User: The target is a bacterial SDR family NAD(P)-dependent oxidoreductase.

Target sequence: MELVREVFDTNALGVITVTNAVLPLLRRSPAARIVNLSSHAASLAMTAEADGPLSGLPSVAYSPAKTALNALTLQYANELRKENILVNAAAPGYVDTDINGHSGFLTPAQGAAVVVRLATLGEGGPTGGFFSEDGPLPW

Starting minibinder: SHRRLRIRIFIGNDVVVFEAESEDGSLAAEDRAFEEAERLVRERPGEPISILVEDANKGTPLVNLPDISPALVIATLRQFRELRRQQ

The predicted pose of the binder on its target:
Amino acid sequence: MELVREVFDTNALGVITVTNAVLPLLRRSPAARIVNLSSHAASLAMTAEADGPLSGLPSVAYSPAKTALNALTLQYANELRKENILVNAAAPGYVDTDINGHSGFLTPAQGAAVVVRLATLGEGGPTGGFFSEDGPLPW
Amino acid sequence: SHRRLRIRIFIGNDVVVFEAESEDGSLAAEDRAFEEAERLVRERPGEPISILVEDANKGTPLVNLPDISPALVIATLRQFRELRRQQ
């Protein structure tokens, strides 16, 4: 139970704490962007697929905590939309393993690329979205 | 130059554990942030990291990395550094 609490504190409460502390600075910027590091494991749609890539990887802490982070991403996006502050979640990588035959991997460099791209979006960029380097992901 | 870059790093429950600033055309802030991130990852493993970059011309991203991956933190900073070099 203590480990489960720590995972939620880290992925949900810690993000709230930092985001709120810097929000006044973000509001003064001409182009503020928030990127929350999430995971493919956060997707409820993908988790619900009976034969999907997540069906054999149950988690009561990590995956639900990342889903909570996705919920926070949407709530900040909605609140900050009119202030030109874009808020998105990034999934940095589907780990390349022998079990999955190298079919769905992203490297750390590819994961960083999606994070930096979301962090440097121009005007008209997405907000309230969930992305990997390969494009949009279902919530 | 009128452009200024400031990088701040947050780790664990701390508000700000590192800050560096540089002028346009200098990578000093990025280099110092890279060195500090490597140190923090080694000395405080498993603690969440957030990175705030203030660039007067390119805006102000906040990147929350609550599941610290040393490789991802380093790759993220490296790519921000590369964007500055190409300006």

All structures and binding changes here are computed, not measured.

Does P66I gain or lose affinity relative to the starting template?

Reply: It is predicted to lose a great deal. In a binder loop, Pro66 rests against target Thr10, Asn11 and Val15, whereas isoleucine keeps only Val15. Contacts also rearrange elsewhere, with binder Phe10 leaving target Val18. Proline's rigid ring may hold the loop in a shape that fits.

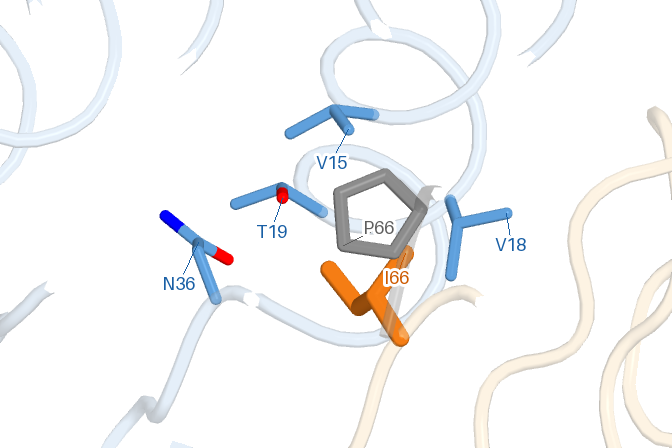
P66I near target Val15, Val18 and Thr19, with the old binder laid onto the new pose, the old side chain gray, the new one orange and target residues blue. The close-ups each come from a single predicted structure, whose polar contacts are dashed; the description keeps to bonds found in a majority of the models.

User: Is A75P likely to harm binding?

Reply: Yes, the predicted harm is severe. Either residue touches target Pro108 from the binder's second helix, but the pose shifts, and binder Thr60 loses its hydrogen bonds to target Ser29 and Ala31. Proline lacks a backbone amide hydrogen and probably distorts the helix.

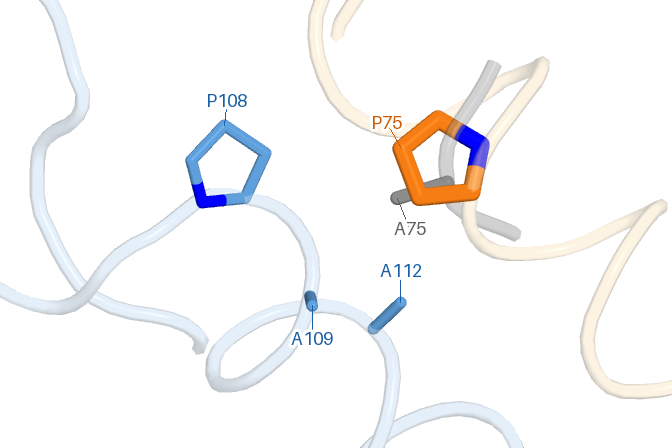
A75P beside target Pro108, Ala109 and Ala112.

User: How would you classify V63L: stronger binder, weaker binder or no change?

Reply: A much weaker binder, by prediction. Val63 in the binder loop lies against target Val115, and with leucine the design has no reliable placement. Both are hydrophobic, so the site may need valine's shorter shape or its preference for an extended backbone.

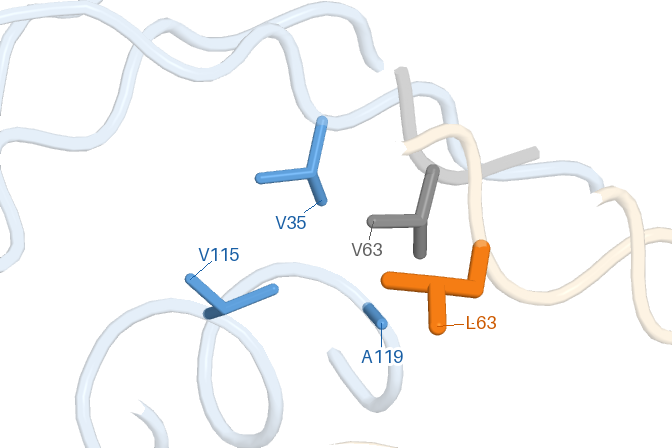
V63L with target Val35, Val115 and Ala119.

User: What does L62E do to the interaction with the target?

Reply: It is expected to loosen it sharply. The binder loop's Leu62 nestles among target Thr19, Val22, Leu26 and Ile34 while its backbone pairs with Arg33 and Val35. The glutamate design cannot be positioned with confidence, plausibly because burying a charge in this largely nonpolar patch is costly.

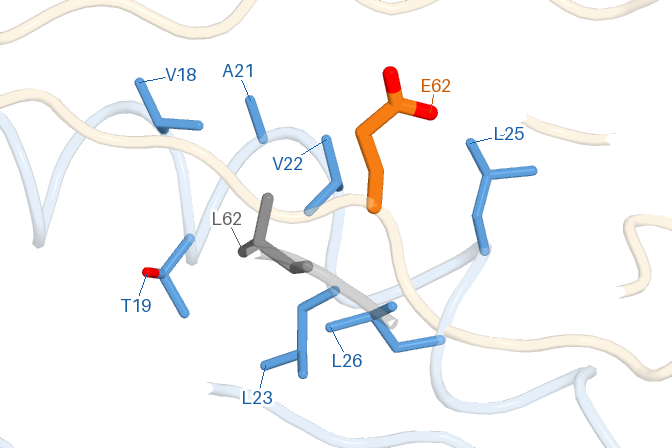
L62E laid onto the template's pose, among target Thr19, Val22 and Leu26.

User: If the template acquires A75V, which way does binding move?

Reply: Far downward, the predictions suggest. Binder Ala75 meets the target helix at Pro108, and valine yields no dependable complex. Together with the proline result, this points to a need for a small residue that favors a helix.

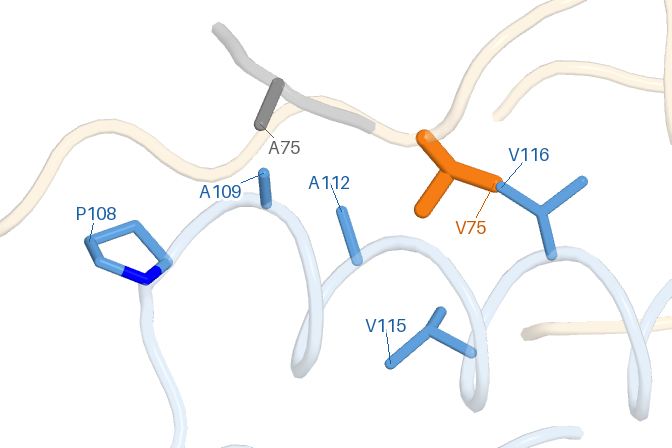
A75V laid onto the template's pose, near target Pro108, Ala109 and Ala112.

User: What happens to binding in the N64Q design?

Reply: Predicted binding goes up, and this design becomes the template. Like asparagine, glutamine at this loop position touches target Val15, hydrogen-bonds to Thr19 and Asn36, and pairs its backbone with Val35 and Leu37. Nearby, binder Leu62 loses target Thr19, and binder Pro66 loses target Val15. The extra methylene might ease the hydrogen-bond geometry, but the contacts alone do not explain the gain.

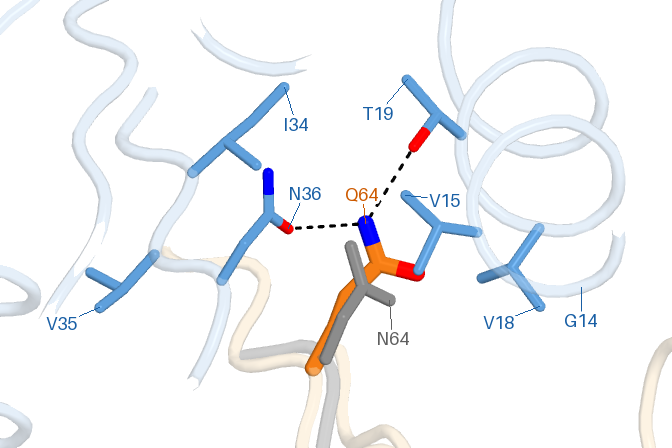
N64Q with target Val15, Thr19, Val35 and Asn36.

User: Does Q64R gain or lose affinity relative to the template?

Reply: It loses heavily in predicted affinity. Binder Gln64 hydrogen-bonds to target Thr19 and Asn36, while the arginine design finds no convincing pose. The site seems to suit a neutral amide, with arginine perhaps too long or its charge too hard to bury.

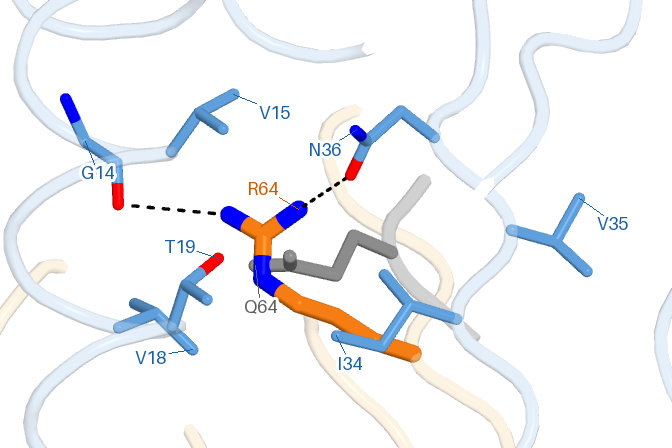
Q64R near target Val15, Thr19 and Asn36.

User: Is P66L likely to harm binding?

Reply: Yes, a large loss is expected. In this template, binder Pro66 touches target Thr10 and Asn11, and its backbone hydrogen-bonds to target Lys66. Leucine leaves the binding mode uncertain. Since isoleucine also fares badly, the ring's constraint probably matters more than hydrophobic bulk.

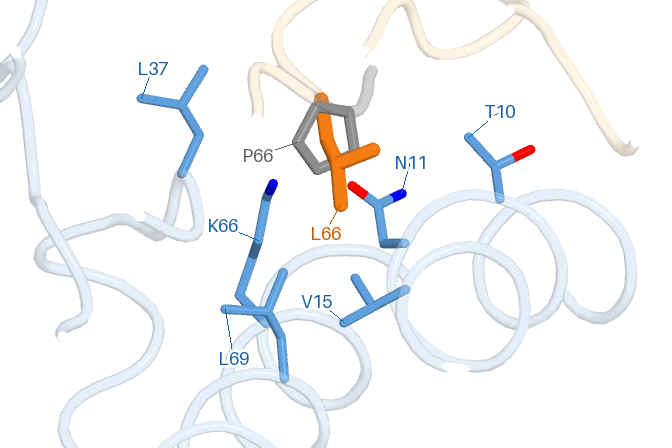
P66L with target Thr10, Asn11, Val15 and Lys66.

User: Where does L65V belong: stronger binder, weaker binder or no change?

Reply: Weaker binder, by a wide computed margin. Leucine and valine both contact target Leu37 from the binder loop, so the contacts offer no clear explanation. The shorter side chain may simply fill the space less well.

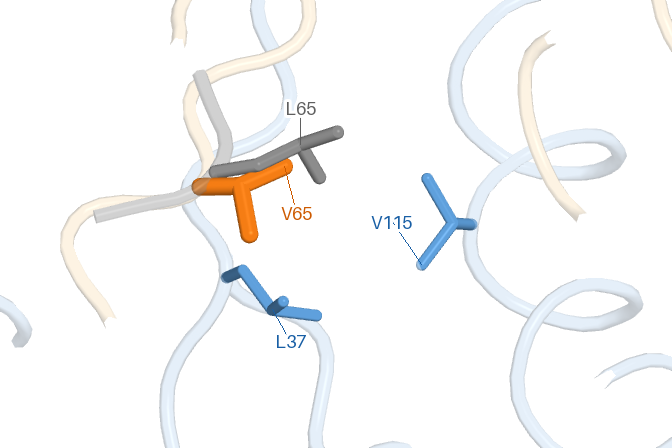
L65V beside target Leu37 and Val115.

User: Say what T76W does to the interaction.

Reply: It greatly loosens the modelled interaction. Thr76, on the binder's second helix, sits against target Val115, and no trustworthy pose emerges with tryptophan. Its large indole ring probably cannot fit between the helices.

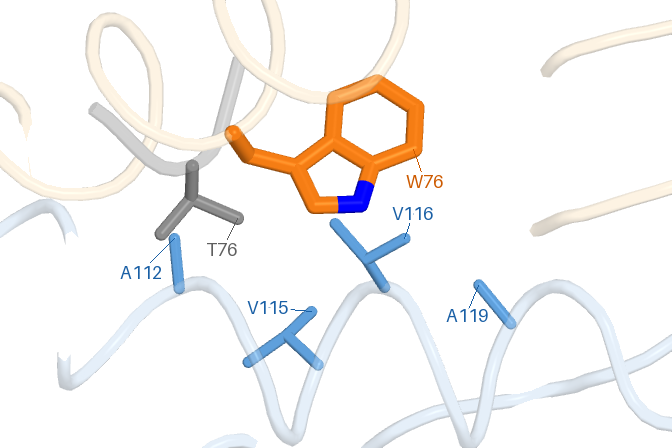
T76W facing target Ala112, Val115, Val116 and Ala119.

User: Supposing the template takes on L65Q, where does binding go?

Reply: Steeply downward, according to the prediction. Binder residue 65 trades its packing against target Leu37 for Val15 and Val18. It also makes backbone hydrogen bonds to target Val35 and Leu37, the template's partners for binder Gln64, which itself loses its bond to target Asn36. The loop may be slipping out of register, and as with valine, leucine's fit seems hard to replace.

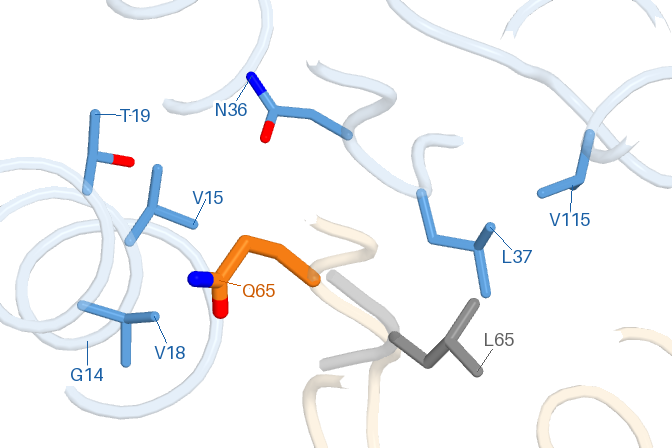
L65Q among target Val15, Val18, Asn36 and Leu37.

User: What happens to binding with L62S?

Reply: It is predicted to fall a long way. Binder Leu62 presses against target Val22 and Ile34 and pairs its backbone with Arg33 and Val35, but serine only grazes Leu26, Arg33 and Ala119. The pose moves, and binder Leu52 and Thr60 lose contacts too. As with glutamate, the likely cause is the loss of a hydrophobic anchor.

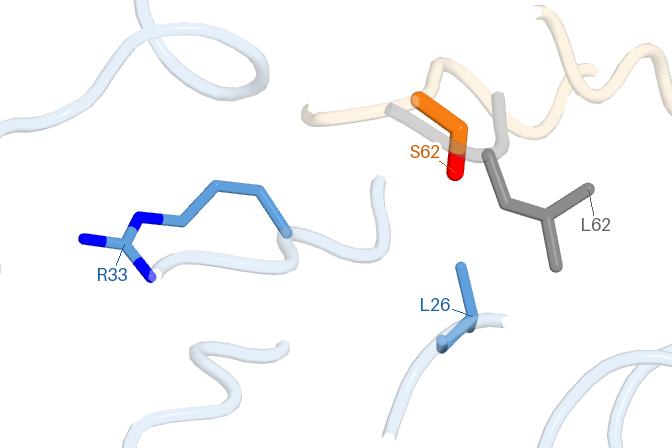
L62S near target Leu26 and Arg33, with the old binder laid onto the new pose.

User: Is affinity gained or lost with D67L?

Reply: Lost, and the computed drop is large. In the starting design, the binder loop's Asp67 hydrogen-bonds to target Tyr62 and forms a salt bridge with target Lys66. In the current template it only brushes target Val7, Thr10, Asn11 and Tyr62, yet replacing it with leucine leaves no credible pose. These fairly polar surroundings may disfavor a nonpolar side chain.

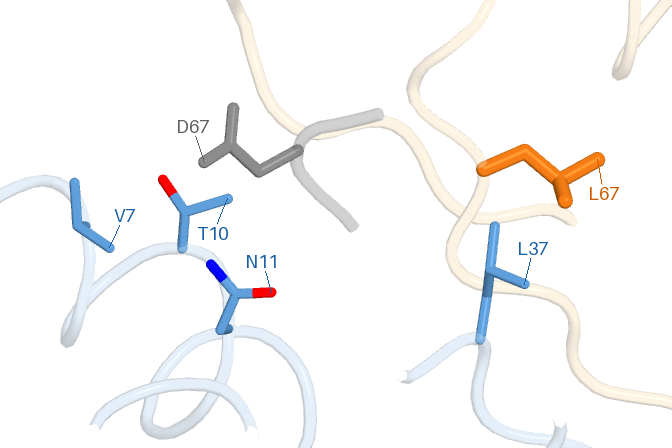
D67L laid onto the template's pose, near target Val7, Thr10 and Asn11.

User: Is F80I likely to harm binding?

Reply: No, it is predicted to be about neutral, and the template keeps Phe80. Either side chain reaches target Val116 from the binder's second helix, so an aromatic ring seems unnecessary. Binder Asp67 picks up a hydrogen bond to target Asn11, with no evident benefit.

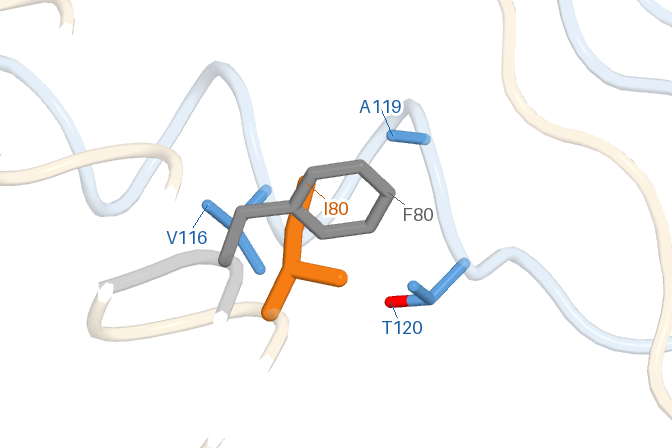
F80I beside target Val116, Ala119 and Thr120.

User: Does Q79W count as a stronger binder, a weaker binder or no change?

Reply: A far weaker binder, as modelled. Gln79, on the binder's second helix, hydrogen-bonds to the backbone of target Ala109 and leans on Ala112. Tryptophan instead contacts target Ala113 and Val116. Losing the polar bond or accommodating the ring may outweigh new contacts elsewhere, including those between binder Asp67 and target Tyr62.

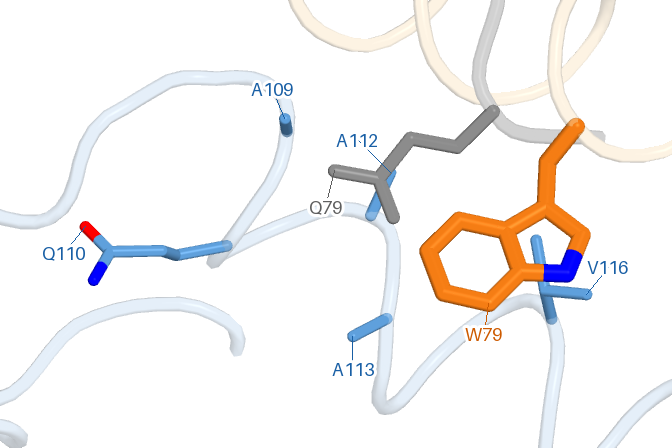
Q79W with target Ala109, Ala112, Ala113 and Val116.

User: What does D67E do to the interaction?

Reply: It tightens the predicted interaction, and the substitution is carried forward. Where binder Asp67 only skims the surface, glutamate packs against target Tyr62 and hydrogen-bonds to it. The longer side chain probably brings the same negative charge within better reach, offering a polar group that leucine lacks.

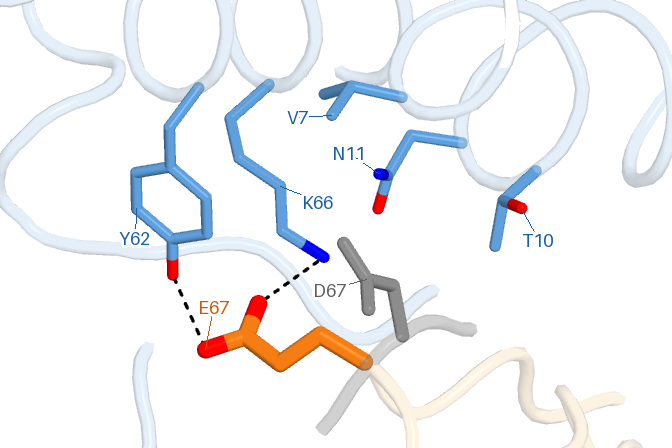
D67E with target Asn11, Tyr62 and Lys66.

User: Which design comes out best, and what does this target want from a binder?

Reply: The best is N64Q/D67E, which has a confidently modelled interface and is predicted to bind far better than the starting design.

Final sequence: SHRRLRIRIFIGNDVVVFEAESEDGSLAAEDRAFEEAERLVRERPGEPISILVEDANKGTPLVQLPEISPALVIATLRQFRELRRQQ

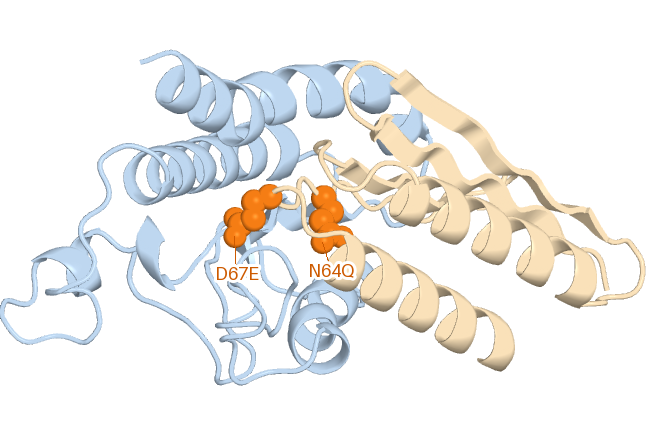
The whole final complex, with the target pale blue, the binder pale orange and the N64Q/D67E side chains as orange spheres.

The predictions favor nonpolar packing on the target's helices. From the binder's strands, Phe10 and Leu52 meet target Val22. From its second helix, Leu72 sits among target Leu37, Pro92, Pro108, Gly111 and Ala112. These binder positions are not varied, so their role is inferred from contacts alone. Along that same binder helix, the favored choices are compact Ala75 and Thr76, a hydrogen-bonding Gln79, and a hydrophobic residue at 80, where phenylalanine and isoleucine do about equally well.

The binder loop from 62 to 67 is sensitive at every position. There the predictions favor hydrophobic Leu62, Val63 and Leu65, a neutral amide at 64, proline at 66 and an acid at 67. Both predicted gains come from lengthening a polar side chain by one methylene while keeping its functional group.

The predictions disfavor polar residues at binder positions 62 and 65, arginine at 64, leucine at 67, proline or valine at 75, and tryptophan at 76 or 79. Even exchanging valine and leucine at 63 or 65 is costly, which suggests that this surface needs the matching shape as well as the matching chemistry.